Editing a minibinder against chromosome segregation protein SMC

The target, from chromosome segregation protein SMC: MGLGSTAKKIQTLSESAEAMYKQVQQLQQRIVNLEGEVDDTHDTVKRLDHQVTEQRALLLAIAEEQGLDADAILADAAIDDADEPETAPDPDDPEASEDASTDEREESEDATAD

The starting binder, 87 residues long: SEMLKSLISSVESNITFQSKVIKEREELLELIEKILEEGRPSEEIRRELIRMYTQKQEQLPYVKAVQAYHKILLEELKEELEEEEAN

A model of the two together, with the target as the first chain:
């Protein structure tokens, strides 16, 4: 257990600390990248959700025109997934495009099909 | 670690929203199916219903895949957080 052993242990600790710091930096960078992927995929889902609201209203009107009980059809669909998915009460849907300055007024999903 | 907790929270919120989107699409698919099977829509309306059905049927696997990815990611992030706090 000489002095050389102590100096070698100190150098090893220094190198381990640097390696751990680099690993933390790499983890943080991976988290940032994951946040971007999570946000991108979620934004696409949010855009799809907007289309569904308009289409649902149209389909309900068609079902009533056809003499079908739209409420019974929707209740049957909800029973199939009757687990309590309602983490948020939806009677307060303030996410409707109430703002006059929203870009949503385009009904923009025109025929730009790719 | 605060970045990790923030990402976990975001992923949890996204999973909940995606469940809502999946349910809404399944409802639309059933509405369309019932109209086509039990109704008698005009030929013009029938073509539009088939188009919407195809579109929603194609979108559903995408949303389910995103949710499955987020669920797997959430589990991995929680394990990472536990390791970080254990050390």
């Amino acid at each position: 257990m000489g002095l050389g052993s102590t100096a070698k242990k100190i150098q090893t600790l220094s190198e381990s600390a640097e390696a751990m710091y680099k690993q933390v930096q790499q983890l943080q960078q991976r988290i940032v990248n994951l946040e971007g992927e999570v946000d991108d995929t979620h934004d696409t889902v949010k855009r799809l959700d907007h289309q569904v609201t308009e289409q649902r209203a149209l389909l309900l009107a068609i079902a009533e025109e056809q003499g079908l009980d739209a409420d019974a059809i929707l209740a049957d669909a909800a029973i199939d997934d009757a687990d309590e998915p309602e983490t948020a009460p939806d009677p307060d849907d303030p996410e409707a495009s109430e703002d006059a300055s929203t870009d949503e007024r385009e009904e923009s999903e025109d025929a730009t099909a790719d | 670690s605060e970045m990790l907790k923030s990402l976990i929270s975001s992923v949890e919120s996204n999973i909940t929203f995606q469940s809502k989107v999946i349910k809404e699409r399944e409802e639309l698919l059933e509405l369309i199916e019932k109209i086509l099977e039990e109704g008698r829509p005009s030929e013009e309306i029938r073509r539009e219903l088939i188009r919407m059905y195809t579109q929603k049927q194609e979108q559903l696997p995408y949303v389910k895949a995103v949710q499955a990815y987020h669920k797997i990611l959430l589990e991995e992030l929680k394990e990472e957080l536990e390791e970080e706090e254990a050390n």

The site is a long, mostly helical stretch of the target, roughly L27 to D81. It offers a hydrophobic stripe, including V38, V45, V52, L59 and I73, bordered by acids such as E35, D49 and D80. The binder lays both of its helices along this stretch, with the connecting loop beside target Q66. All structures and binding outcomes here are computed, not measured.

Each mutant is made from, and compared with, the best design so far, called the parent. Edits always refer to binder residues.

1. E33->K is predicted to be neutral for binding. Neither side chain makes steady contact with the target, which probably explains why reversing the charge matters so little. Elsewhere, some acid-to-acid approaches disappear, but so does the hydrogen bond from binder H70 to target T41. The starting design remains the parent.

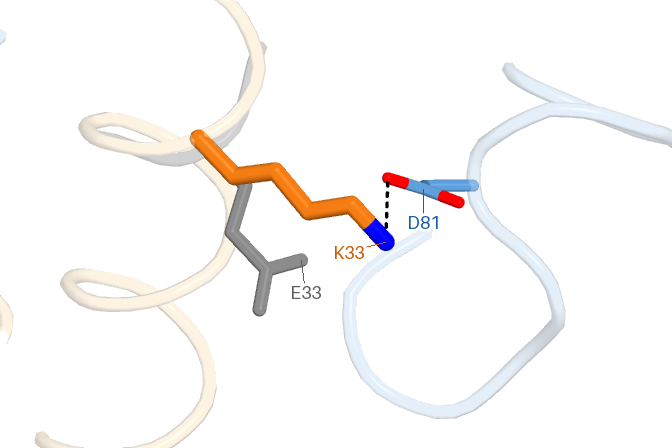
E33->K with target D81, the old binder overlaid on the new pose; in close-ups the old side chain is gray, the new one orange and target residues blue. The close-ups each come from a single predicted structure, whose polar contacts are dashed; the text follows the consensus of the predictions, so the two can differ.

2. Given L7->R, predicted binding stays level. Arginine still rests against target E35 and adds a salt bridge to it, but binder M3, V11 and Q18 lose their packing against target I31, V38 and V45, respectively. Gain and loss may cancel, and the edit is not kept.

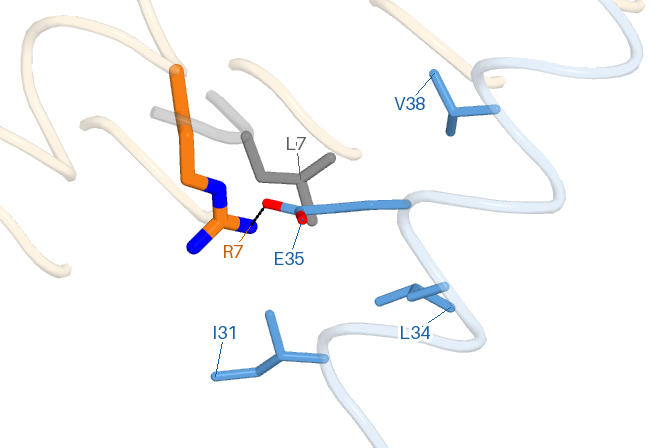
L7->R with target I31, L34, E35 and V38.

3. Swap in E30->S + L31->E + I45->V and the design ends up a far weaker binder in the prediction. It cannot be placed reliably on the target, so only the old contacts offer clues. Binder L31 sits among target L60, I73 and L74, and burying a carboxylate there is the likeliest problem. The other edits could also cost contact with target A77 and I62. All are discarded.

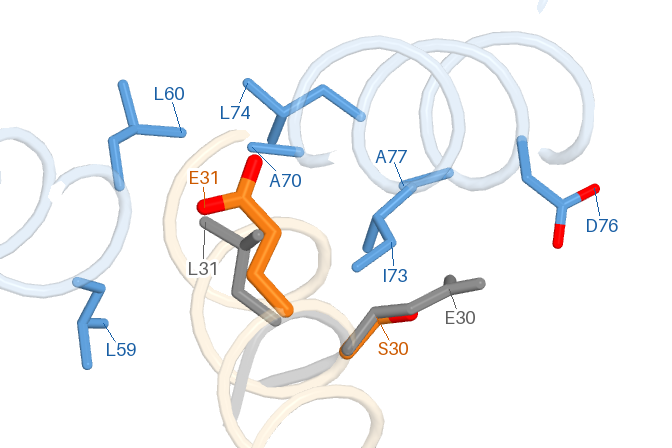
L31->E and E30->S overlaid on the parent's pose, with target residues including L60, I73, L74 and A77.

4. Following S10->K + E30->F + I32->L, the target is expected to be bound better than by the parent. Binder K10 forms salt bridges with target E35 and D39, where serine has no steady contact. Binder F30 removes an acid from beside target D80 and spreads a ring across I73, D76 and A77, while binder L32 keeps the contact with target L59. The edits arrive together, so none can claim the gain alone. This becomes the parent.

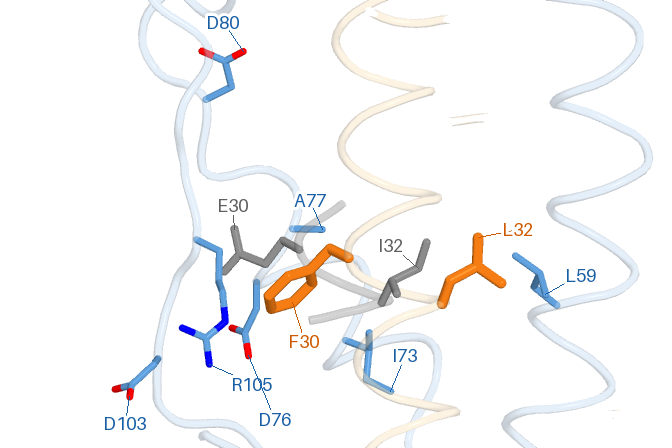
E30->F and I32->L with target residues including L59, I73, D76, A77 and D80.

5. R40->K gives a binder modelled to be about as tight as the parent. This loop residue hydrogen-bonds to target Q66 through its backbone, which lysine does just as readily as arginine. The parent stands.

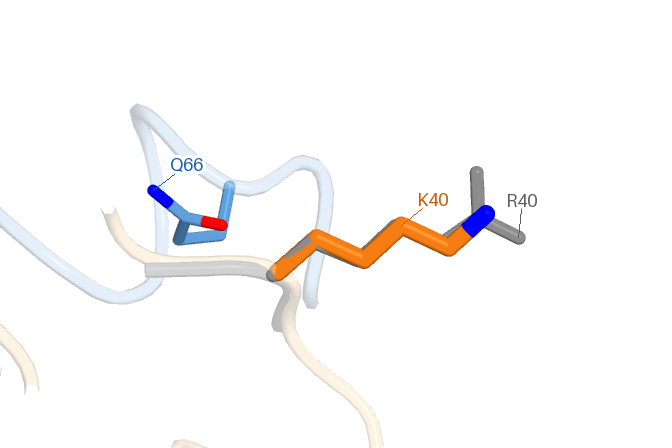
R40->K with target Q66.

6. For predicted binding, E26->L + L73->F is neutral. Binder L26 only grazes target D81. On the second helix, F73 keeps hold of target L34 and reaches V38, but binder V11 loses that same valine and M3 loses target I31. The larger ring seems to redistribute packing more than add to it. Neither edit is retained.

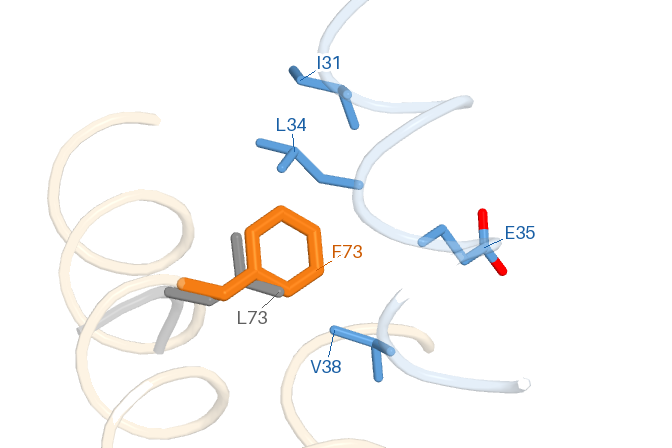
L73->F with target I31, L34, E35 and V38, the old binder overlaid on the new pose.

7. Given L31->I + E37->T, computed binding rises. Binder I31 stays against target L59 and I73 and trades L74 for L60, while binder E27 gains packing against target R56 and L74. Binder position 37 has no steady contact before or after. A better hydrophobic fit for isoleucine is plausible, though an indirect effect of threonine cannot be excluded. Both edits go into the new parent.

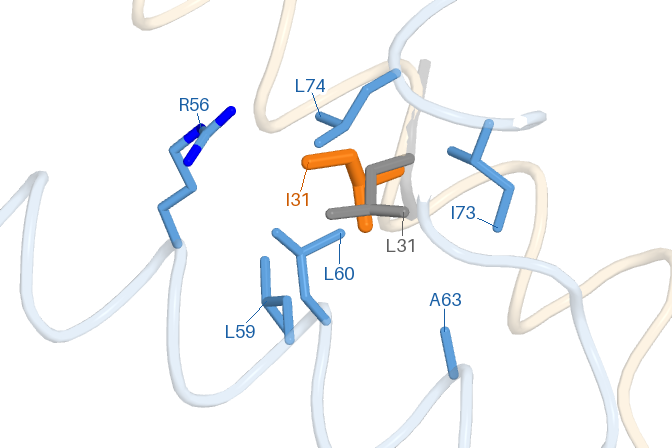
L31->I with target R56, L59, L60, A63, I73 and L74.

8. Swap in K23->R and the design is predicted to bind much like the parent. Lysine forms a salt bridge with target D81, whereas arginine merely brushes it. Since the bridge goes at no clear cost, it probably contributes little. The parent keeps K23.

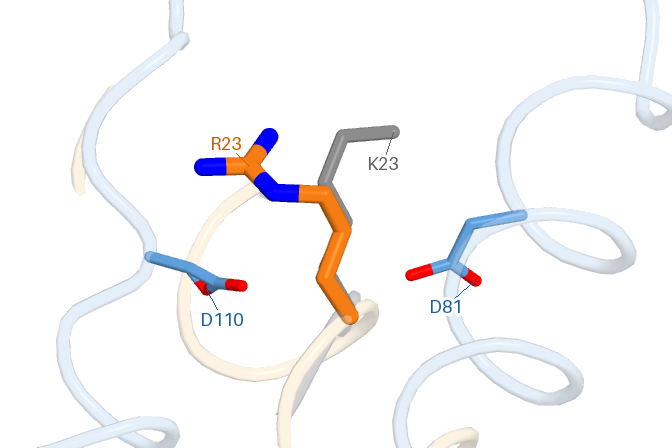
K23->R with target D81 and D110.

9. Following L4->S + E27->K + L32->M, the target is expected to be bound worse than by the parent. The small serine gives up most of leucine's contact with target I31. Reversing the charge at binder position 27 loses the salt bridge to target R56 and the contact with L74, as lysine turns to target I79 and D81. Binder M32 still meets target L59. Either of the first two edits could explain the drop, even though binder E24 picks up a bridge to target R56. The set is dropped.

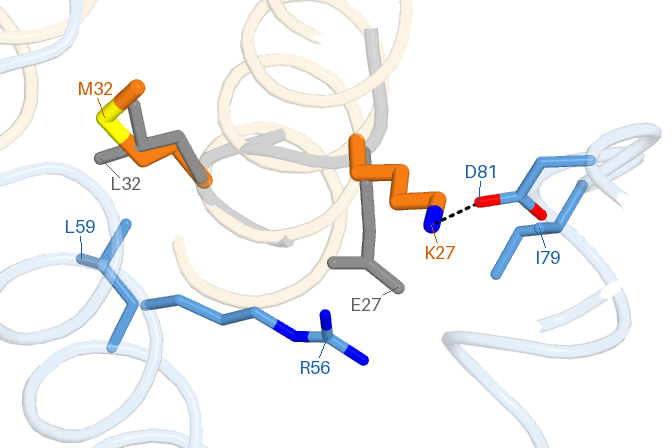
E27->K and L32->M with target R56, L59, I79 and D81, the old binder overlaid on the new pose.

10. The mutant F17->W + K34->M + K56->Q is modelled as a looser binder than the parent. Tryptophan keeps target H42, K46 and D49 but loses V45, and binder K20 loses its salt bridge to target D49. Binder M34 and Q56 preserve the contacts with target I73 and Q55. The bulkier ring may fit less well, or removing two lysines may reduce attraction to this acidic target. None of it carries forward.

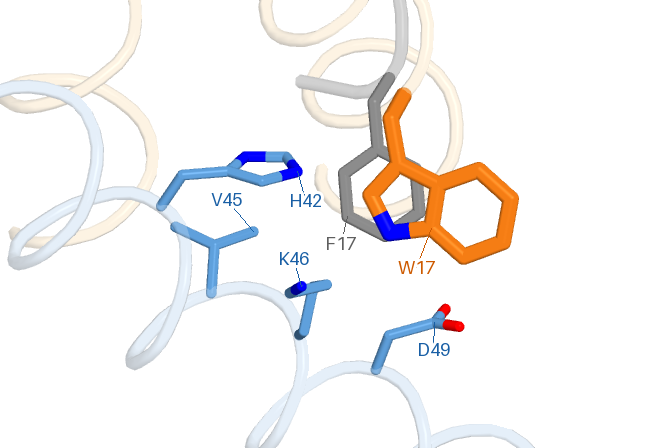
F17->W with target H42, V45, K46 and D49.

11. For predicted binding, L49->F + M52->H is detrimental. Binder M52 lies against target L59, but the more polar, less flexible histidine finds no steady partner. Binder F49 improves on leucine's faint contact with target I62, apparently without compensating. Lost hydrophobic cover on target L59 is a reasonable reading, though the edits are not tested apart. The parent is unchanged.

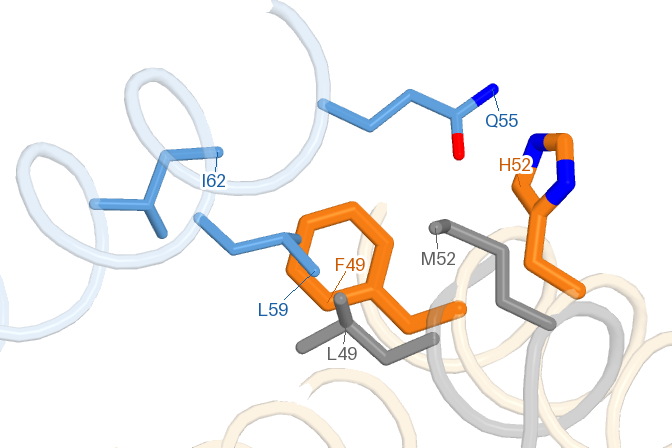
L49->F and M52->H with target Q55, L59 and I62.

12. With N14->S + V66->A, computed binding stays level. Both side chains shrink: serine loses the hydrogen bond to target H42, and alanine gives up target V45 and hardly reaches T41. New packing by binder L7 and H70 may offset this, or the lost contacts may be worth little. The edits are set aside.

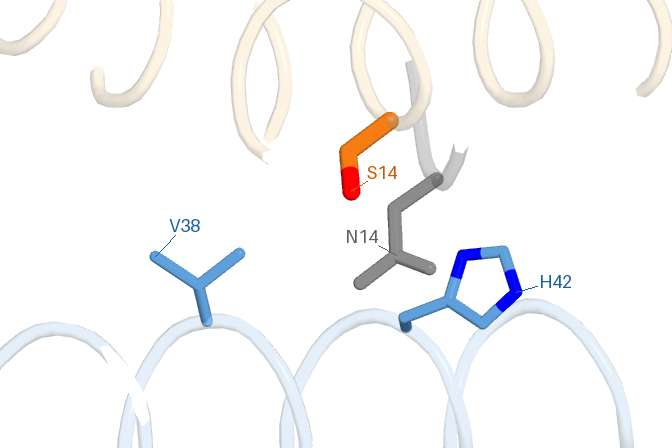
N14->S with target V38 and H42.

13. Swap in R25->I and the design ends up a stronger predicted binder. Arginine leans on target L48 and hydrogen-bonds to its backbone, while isoleucine only skims target V52, so the residue's own contacts do not explain the gain. Nearby, binder L28 gains target Q55 and L59, and binder K56 adds a hydrogen bond to target Q51. Taking a long, charged side chain off the hydrophobic stripe may let its neighbours settle closer. This single edit makes the new parent.

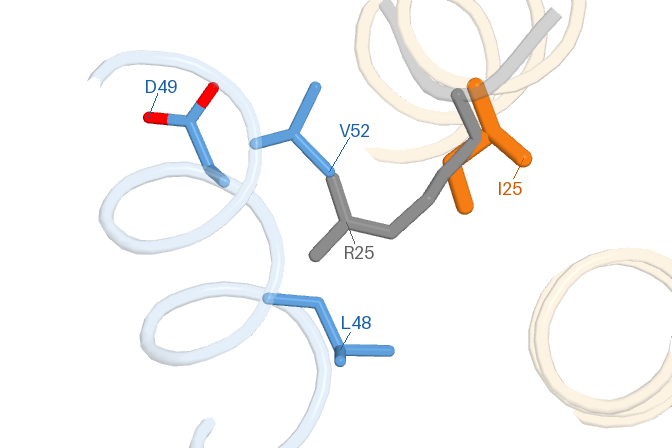
R25->I with target L48, D49 and V52.

14. Following S13->E, the target is expected to be bound about as well as by the parent. This first-helix position makes no lasting contact in either form, so the added charge probably sits too far away to matter. The parent keeps serine.

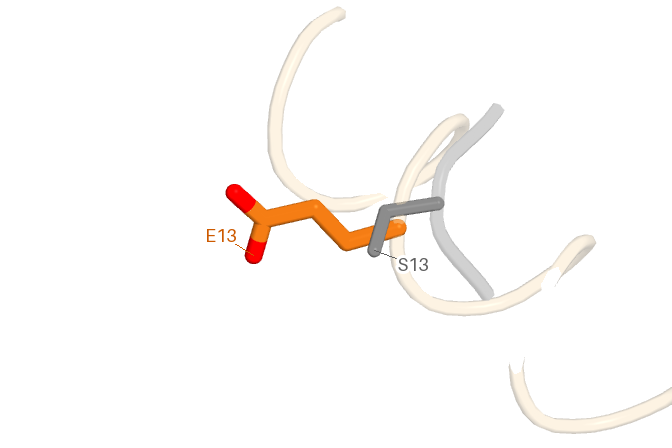
S13->E, with no target residue close enough to be drawn.

15. K23->R + E26->K + E33->K yields a binder computed to be about as tight as the parent. Binder K26 removes an acid from beside target D81, which sounds useful, yet it only brushes target D81 and E84. Binder R23 is similarly marginal and K33 has no steady partner. Positive charge on this fringe seems to buy little, and the edits are not kept.

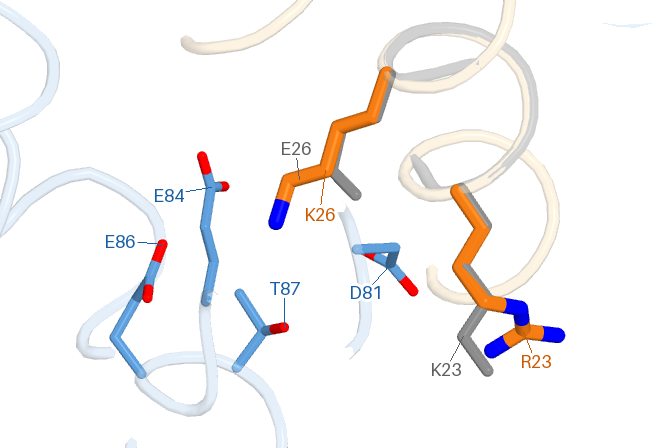
K23->R and E26->K with target D81, E84, E86 and T87, the old binder overlaid on the new pose.

16. For modelled binding, N14->S + L28->V + R40->N is neutral. Here serine hydrogen-bonds to target H42. Valine loses target Q55 but holds V52, R56 and L59, and asparagine retains the backbone hydrogen bond to target Q66. Each replacement appears to do most of the old job. The parent stands.

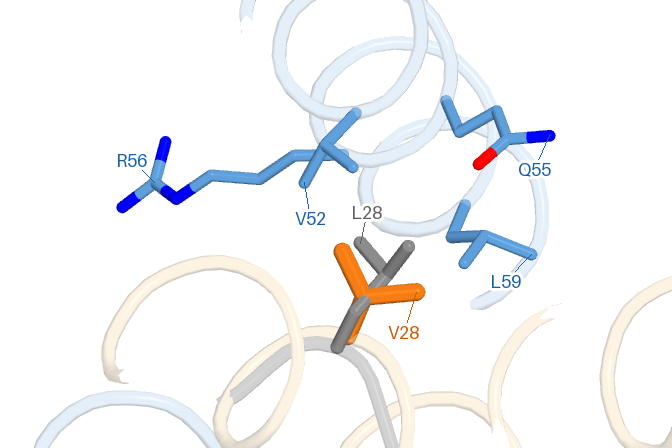
L28->V with target V52, Q55, R56 and L59.

17. Given K10->D + Y62->I + E84->Q, predicted binding stays level. That is surprising: aspartate replaces the salt bridges to target E35 and D39 with a like-charge approach, and binder I62 loses target T44. Binder position 84 remains peripheral. New contacts from binder L7 and N14 around target V38 may compensate, but the bridges from binder K10 look dispensable, a reason not to credit them for mutant 4. The parent is unchanged.

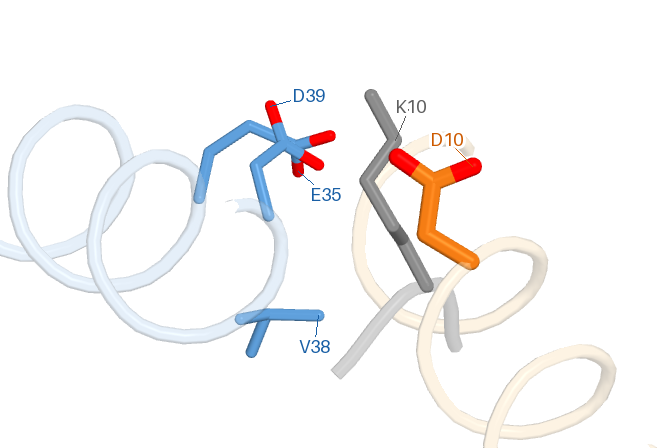
K10->D with target E35, V38 and D39.

18. Swap in F17->Y + Q18->R + E84->L and the design is expected to bind much like the parent. Tyrosine keeps all of phenylalanine's partners, including the target V45 that tryptophan loses, and adds a hydrogen bond to target D49. Binder R18 leaves target H42 and V45 to hydrogen-bond with T41, while binder L84 makes no steady contact. Packing gained on the binder's first helix may balance contacts lost on its second. Nothing is carried forward.

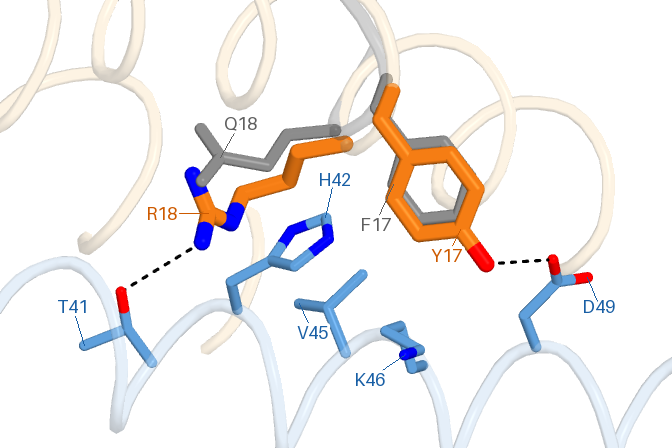
F17->Y and Q18->R with target T41, H42, V45, K46 and D49.

19. Following M3->K + K20->R + P41->T, the target is predicted to be bound about as well as by the parent. Binder K3 gives up methionine's packing against target Q28 and I31, and binder R20 loses the salt bridge to target D49. Binder T41 stays against target Q66 and adds a backbone hydrogen bond. The lost contacts are probably minor or offset by that bond, and the parent stays.

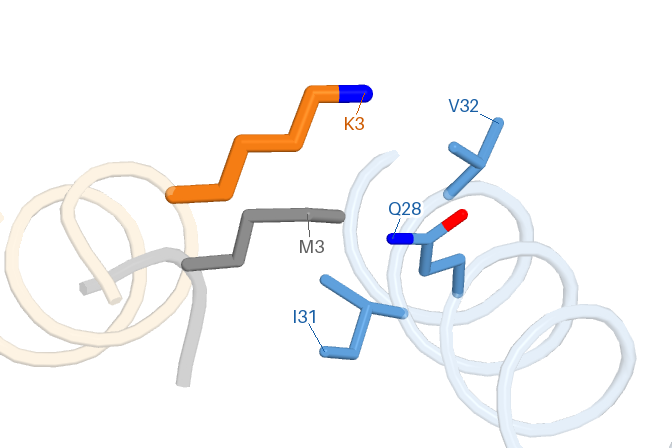
M3->K with target Q28, I31 and V32.

The best design overall is mutant 13, which carries S10->K + R25->I + E30->F + L31->I + I32->L + E37->T and is predicted to bind far better than the start.

Its sequence: SEMLKSLISKVESNITFQSKVIKEIEELLFILEKILTEGRPSEEIRRELIRMYTQKQEQLPYVKAVQAYHKILLEELKEELEEEEAN

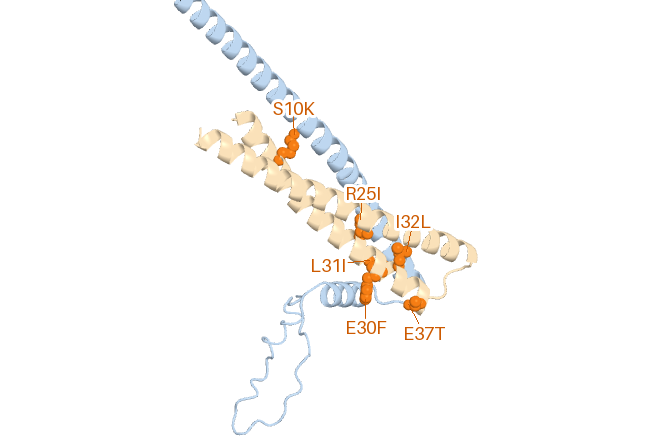
The final complex, with the target pale blue, the binder pale orange and side chains that differ from the start as orange spheres.

So what does this target want? The predictions chiefly favor hydrophobic cover from target V52 through L59 and L60 to I73. On the binder, that means aliphatic side chains at 28, 31, 32 and 35, with methionine at 52. Binder I31 and F30 both belong to improved designs, though neither is tested alone. The one isolated gain is isoleucine in place of arginine at binder position 25.

Further along, the predictions favor phenylalanine or tyrosine at binder position 17, lying across target H42, V45, K46 and D49. They also support keeping binder L4 against target I31 and an acid at binder position 27 facing target R56. Binder position 40 works through its backbone and tolerates different side chains, while charge changes at binder positions 10, 13, 26 and 33 make little predicted difference in the combinations tried.

Above all, the predictions argue against a charge at binder position 31. Histidine at 52, lysine at 27, serine at 4 and tryptophan at 17 are also suspect, although each appears only alongside other edits. Acidic as the target is, its modelled preference is for close hydrophobic fit more than for extra positive charge around the edges.